# Side-chain substitutions in an antibody against ClpS

The target was ClpS, the adapter protein of the ATP-dependent Clp protease: MHAPSEIRLTFNQDRPQSNEDDGSGLAVQEAKPILQAPPMYKVVLFNDDYTPMDFVVEVLETFFSLNRELATKIMLTVHTEGRAVCGLFTRDIAETKAMQVNQYARESQHPLLCEIEKDG

The starting design was an antibody Fv: VH: QVQLVQSGAEVKETGESLNISCKVSGNSFRVPFVSWVRQMPGNGLEWMGRINLRVSVQNYRPSFQGHVTISADKSTSTAYLQWRSLKASDTAMYYCARIHFLPPKSSSSEEDLDIWGQGTMVTVSS VL: EIVMTQSPLTLPVTPGAPASISCRSSQSLLIDEDIYFLDWYLQKPGQSPQLLIYLASNRFSGVPDRFSGSGSGTDFTLKISRVEAEDVGVYYCMQTLVDYDFGQGTRLEIK

Residues are numbered sequentially along each chain, without an antibody numbering scheme. Antibody residues are labelled heavy or light. Every structure and every effect on binding described here came from computation, and none was measured.

The site was a mostly helical surface of ClpS. It combined the acidic residues D54, E58, E61 and E69, the basic R68 and K73, and hydrophobic side chains such as M53, V57, L76 and Y104. In the starting model, the heavy chain's CDR-H3 lay over target M53 to E58, while CDR-H2 reached target E61 and Y104. The light chain's CDR-L1 and CDR-L3 covered the target from R68 to L76.

Each candidate was made from the working design, meaning the best design up to that point, and was compared with it.

## Light D32I

The light D32I variant brought no predicted gain or loss and was set aside. The aspartate in CDR-L1 had packed against target L76. Isoleucine might seem the more natural partner for a leucine, but it only grazed that residue, and the whole pose shifted. Heavy F33 picked up target D54 and F55, and heavy N52 formed a hydrogen bond to target S108. Meanwhile, heavy R98 and F101 lost target E58, and heavy R54 lost target Y104. These changes may have cancelled out.

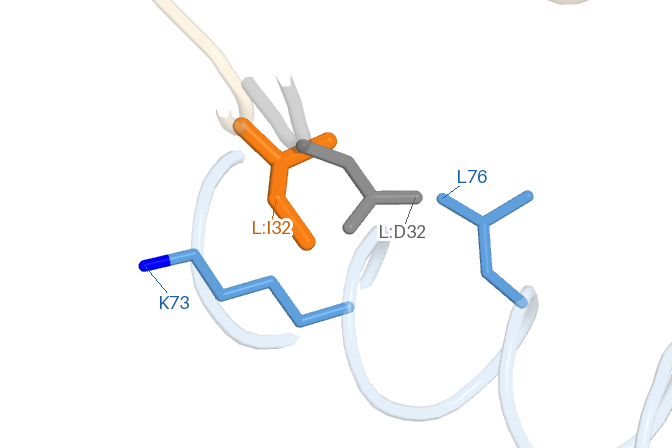
Light D32I near target K73 and L76, with the old side chain in gray, the new one in orange and target residues in blue. Dashes in these pictures mark polar contacts in a single prediction; the discussion ignores those that don't recur across predictions.

## Heavy N52R

The heavy N52R variant was predicted to bind about as well as the working design, which stayed in place. The asparagine in CDR-H2 had packed on target Y104 and hydrogen bonded to it. Arginine instead formed salt bridges with target E58 and E61, and both packed on and hydrogen bonded to target T62. Heavy R50 also gained a salt bridge to target E58, while heavy R98 lost its own. The acidic patch already had basic partners, so another arginine perhaps did little more than redistribute the pairings.

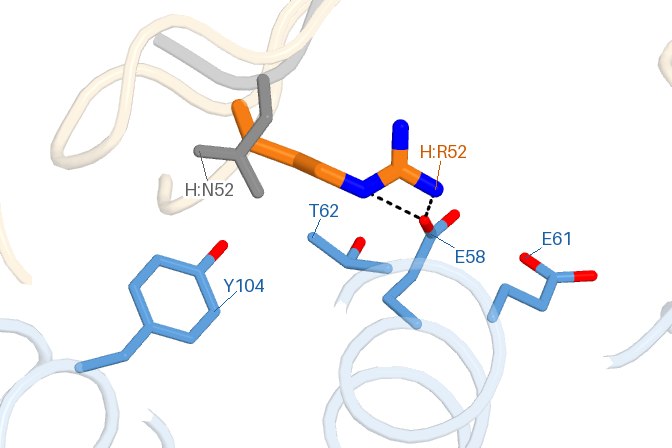
Heavy N52R with target E58, E61, T62 and Y104.

## Light I31Y

For light I31Y, the prediction was far looser binding, and the substitution was rejected. The isoleucine in CDR-L1 had rested against target E69, T72 and K73 on the face of a helix. With tyrosine, the antibody could not be placed reliably on the target, so there were no new contacts to interpret. A plausible inference was that the ring needed more room than this position offered.

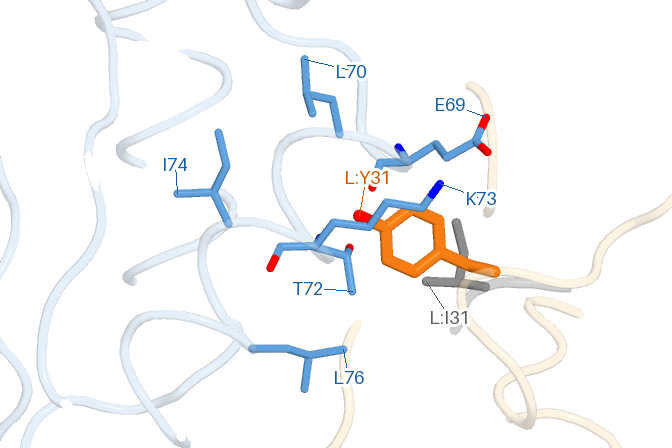
Light I31Y laid onto the earlier design's pose, with target E69, T72, K73 and L76 among the residues drawn.

## Light L97Y

Light L97Y was an even trade in the model and was not adopted. The leucine in CDR-L3 had packed on target E69. Tyrosine preserved that packing and added a hydrogen bond to the same glutamate. Polar groups must give up bonds to water in order to pair with each other, which may explain why the addition brought no net benefit.

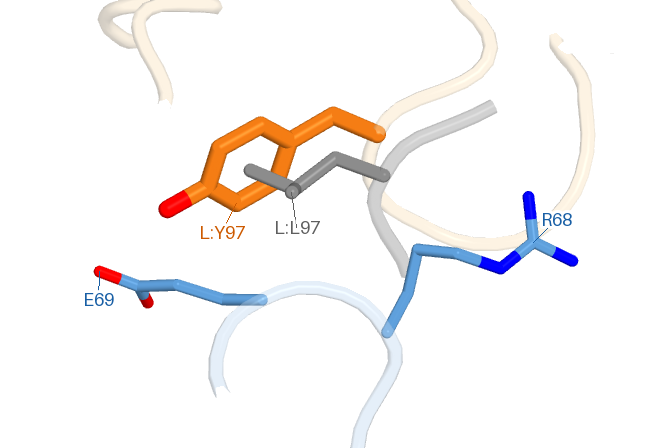
Light L97Y beside target R68 and E69.

## Light I35L

The light I35L variant was expected to bind more tightly than the working design and replaced it. Both isoleucine and leucine packed on target L76 from CDR-L1. The only other change was the loss of the salt bridge between heavy R98 and target D54, so the contacts did not explain the gain. Leucine branches farther from the backbone than isoleucine, and that shape may have suited the loop better.

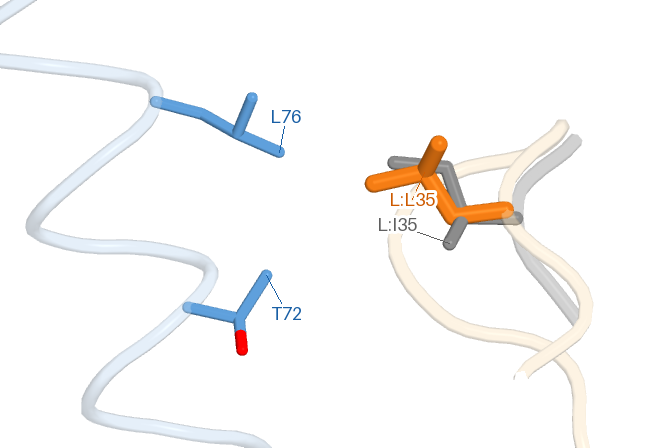
Light I35L with target T72 and L76.

## Heavy F33H

For heavy F33H, the computed outcome was looser binding, and phenylalanine was retained. This CDR-H1 residue had packed against target E58. Histidine did so too and added a hydrogen bond to it. Elsewhere, heavy F29 gained contact with target E107, and heavy P103 lost target M53. The larger, less polar phenyl ring may have been worth more as a packing surface than the imidazole was as a hydrogen bond donor.

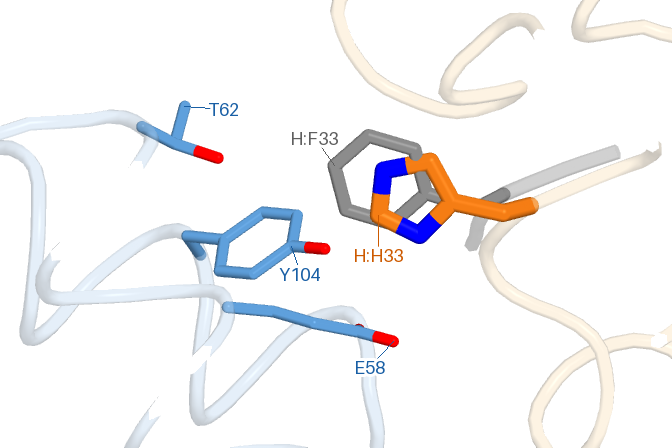
Heavy F33H with target E58, T62 and Y104.

## Light I31V

Light I31V was a keeper, with better predicted binding, and it joined light I35L in the working design. Isoleucine had touched target E69, T72 and K73. Valine, one carbon smaller, kept E69 and T72 but not K73, and heavy P103 lost its packing on target M53. Those losses offered no direct explanation for the improvement. Together with the tyrosine result, however, the outcome suggested a tight space in which a small branched side chain sat most comfortably.

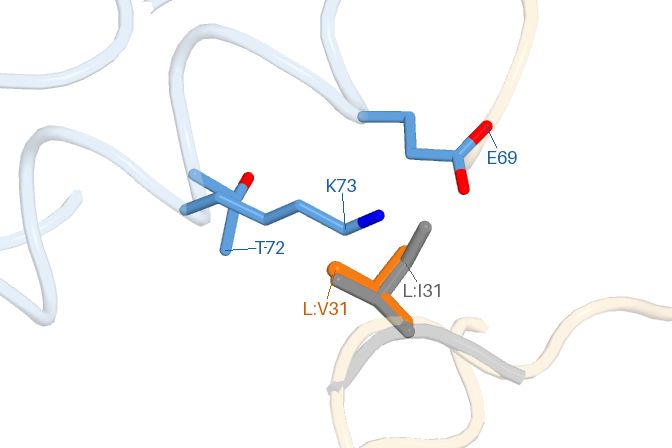
Light I31V against target E69, T72 and K73.

## Light Y100R

The light Y100R variant was predicted to bind far more weakly than the working design and was discarded. The tyrosine in CDR-L3 had hydrogen bonded to target R68. Arginine removed that bond and put a positive charge beside the target's own. Heavy H100 also lost its hydrogen bond to target D54. Replacing a favorable interaction with a repulsive one was the likely cause. Although much of the site was acidic, the nearest charge here was positive.

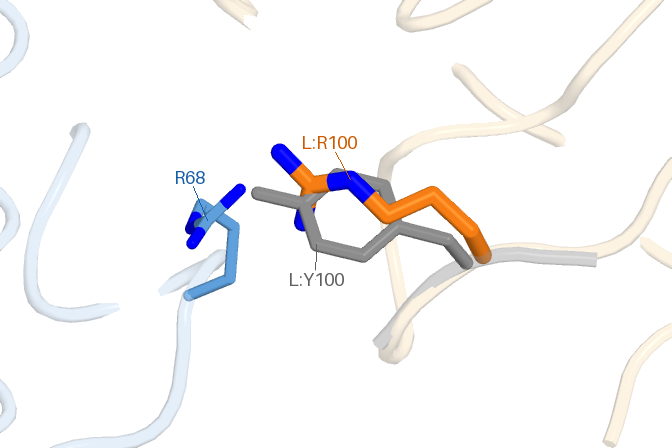
Light Y100R next to target R68.

## Heavy R50L

Heavy R50L came out on par with the working design in predicted binding and was not carried forward. The arginine in CDR-H2 had formed a salt bridge with target E61, but it also lay close to the positive charge of target R68. Leucine made no lasting contact with ClpS. An attraction and a repulsion disappeared together, and the two may have been roughly balanced.

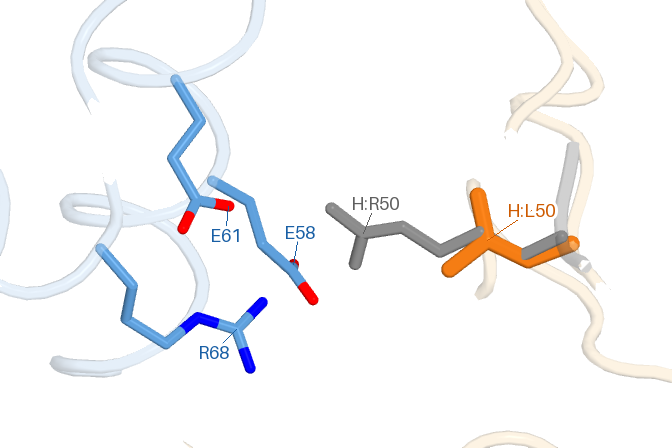
Heavy R50L with target E58, E61 and R68.

## Heavy H100Y

The heavy H100Y variant was dropped because it was modelled as a weaker binder. In the working design, this CDR-H3 histidine had packed on target D54 and hydrogen bonded to it. Tyrosine found no stable partner on the target, and heavy K105 lost a hydrogen bond to target N47. Both rings can donate a hydrogen bond, but tyrosine holds its donor farther from the backbone, which may have been the wrong reach for that aspartate.

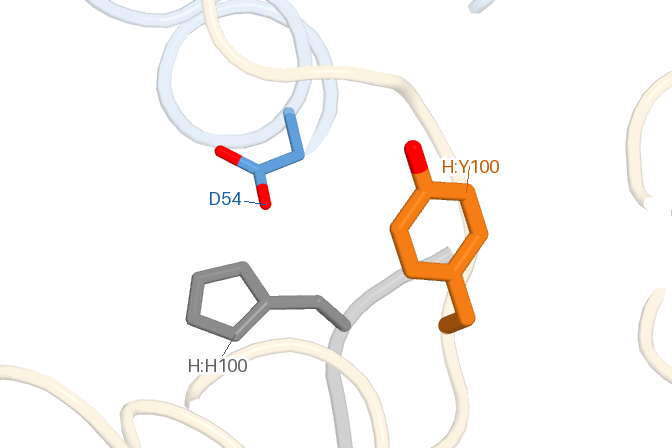
Heavy H100Y near target D54.

## Heavy P104F

The heavy P104F variant was predicted to bind more tightly and became the working design. The proline in CDR-H3 had made no consistent contact with the target, whereas phenylalanine packed on target M53. Methionine's flexible, nonpolar side chain is a good partner for an aromatic ring.

Other contacts moved as well. Heavy P32 gained target E58, and heavy N52 gained packing and a hydrogen bond with target T62. Heavy F29 lost target Q109, heavy F101 lost target E58, and heavy H100 lost its hydrogen bond to target D54. The new hydrophobic contact was a likely source of the gain, although removing proline could also have let the loop settle differently.

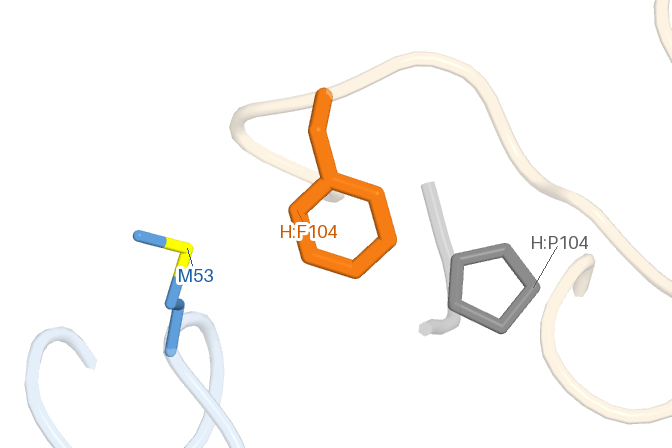
Heavy P104F at target M53, with the old binder laid onto the new pose.

## Heavy F104Q

For heavy F104Q, the prediction was looser binding, so phenylalanine stayed. Glutamine gave up the ring's contact with target M53 and packed on target P52 instead. The contacts that heavy P32 and N52 had just gained disappeared. Salt bridges from heavy K74 to target E107 and from heavy R98 to target D54 formed, but apparently did not compensate. Since glutamine also lacks proline's backbone constraint, this comparison suggested that the phenyl ring itself mattered.

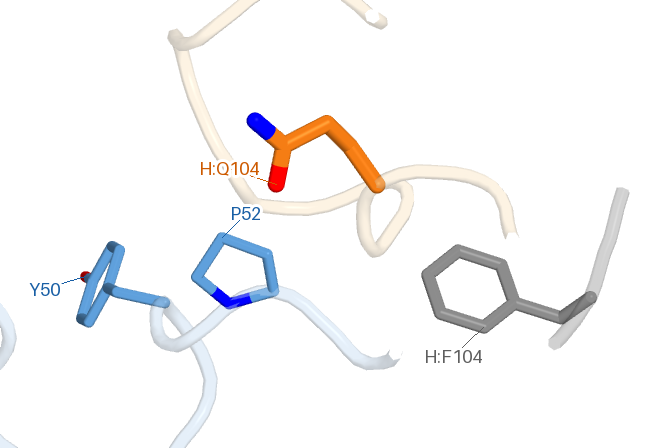
Heavy F104Q with target Y50 and P52, with the old binder laid onto the new pose.

## Light L97F

Light L97F lowered the predicted binding and was dropped. In the working design, the leucine packed on target E69, and its backbone hydrogen bonded to the backbones of target R68 and E69. Phenylalanine kept the contacts with E69 but lost the bond to R68, perhaps because the ring nudged the loop. Tyrosine had been neutral in an earlier background, where its added hydrogen bond might have offset a similar cost. Neither aromatic residue improved on leucine.

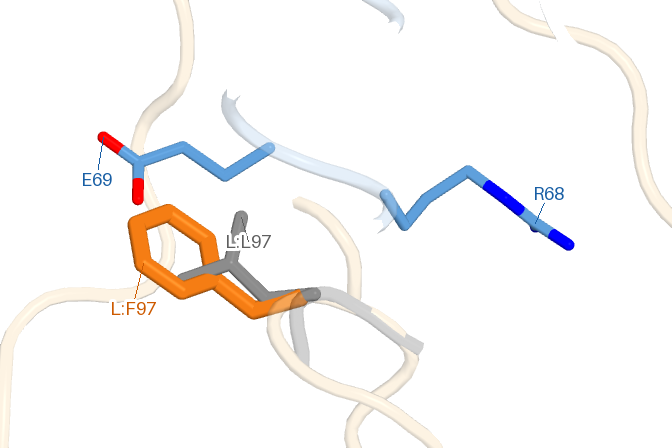
Light L97F beside target R68 and E69.

## Heavy R54E

The heavy R54E variant was expected to bind far more weakly than the working design and was rejected. This CDR-H2 arginine had packed on target Y104, hydrogen bonded to that residue's backbone and to target S108, and formed a salt bridge with target E107. Glutamate retained only the packing and placed a negative charge near E107. The loss spread as heavy V55 left target Y104, heavy V57 left target T62, and light V98 left target N67. The arginine had probably anchored this edge of the interface through both its charge and its hydrogen bond donors.

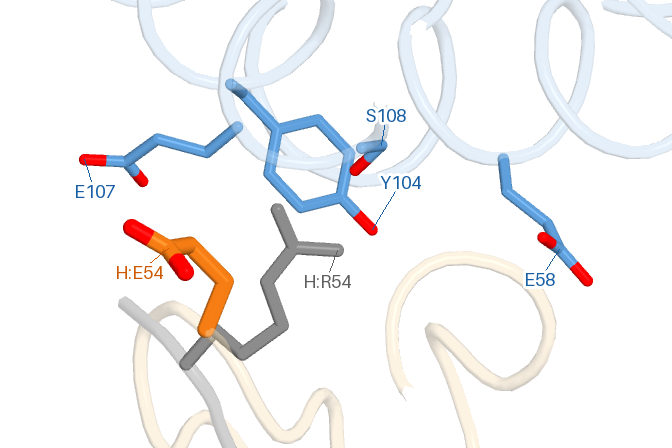
Heavy R54E with target E58, Y104, E107 and S108.

## The final design

The best design overall was light I35L + light I31V + heavy P104F: VH: QVQLVQSGAEVKETGESLNISCKVSGNSFRVPFVSWVRQMPGNGLEWMGRINLRVSVQNYRPSFQGHVTISADKSTSTAYLQWRSLKASDTAMYYCARIHFLPFKSSSSEEDLDIWGQGTMVTVSS VL: EIVMTQSPLTLPVTPGAPASISCRSSQSLLVDEDLYFLDWYLQKPGQSPQLLIYLASNRFSGVPDRFSGSGSGTDFTLKISRVEAEDVGVYYCMQTLVDYDFGQGTRLEIK

It was predicted to bind far better than the starting design, and its interface was modelled with confidence. In that model, light V31 touched target K73 as well as E69 and T72, while light L35 no longer showed a contact with target L76.

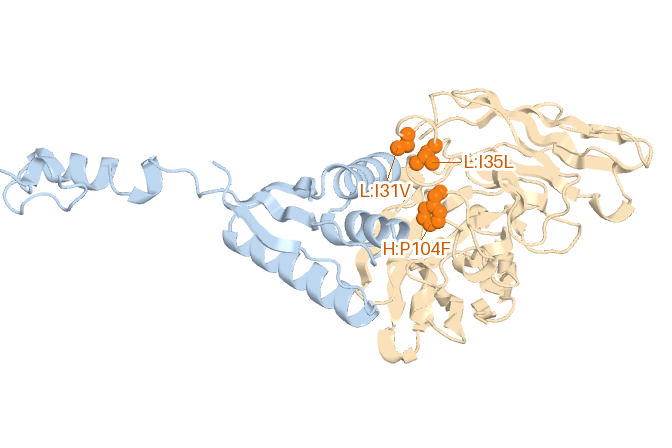
The whole final complex, with the target in pale blue, the binder in pale orange and the side chains that differ from the start as orange spheres.

## What ClpS wanted from a binder

The predictions favored an aromatic ring at heavy 104 against target M53, and phenylalanine over histidine at heavy 33 against target E58. Heavy F101, L102 and P103 supplied further packing around target D54, though they were never varied. On the light chain, the models preferred a small valine at 31 against the target helix, leucine at 35, and leucine at 97, where the backbone paired with target R68 and E69.

The polar positions most sensitive to substitution were heavy R54, facing target Y104, E107 and S108, and light Y100, bonded to target R68. Histidine was also preferred to tyrosine at heavy 100, although its bond to target D54 did not persist in the final model.

The predictions argued against a bulky ring at light 31, a positive charge at light 100 beside target R68, and a negative charge at heavy 54 beside target E107. New hydrogen bonds or salt bridges to target E58, E61 and E69 brought no predicted gain in the candidates that introduced them at the substituted position. The modelled improvements came from adjusting the size and shape of nonpolar side chains while leaving the key polar residues in place.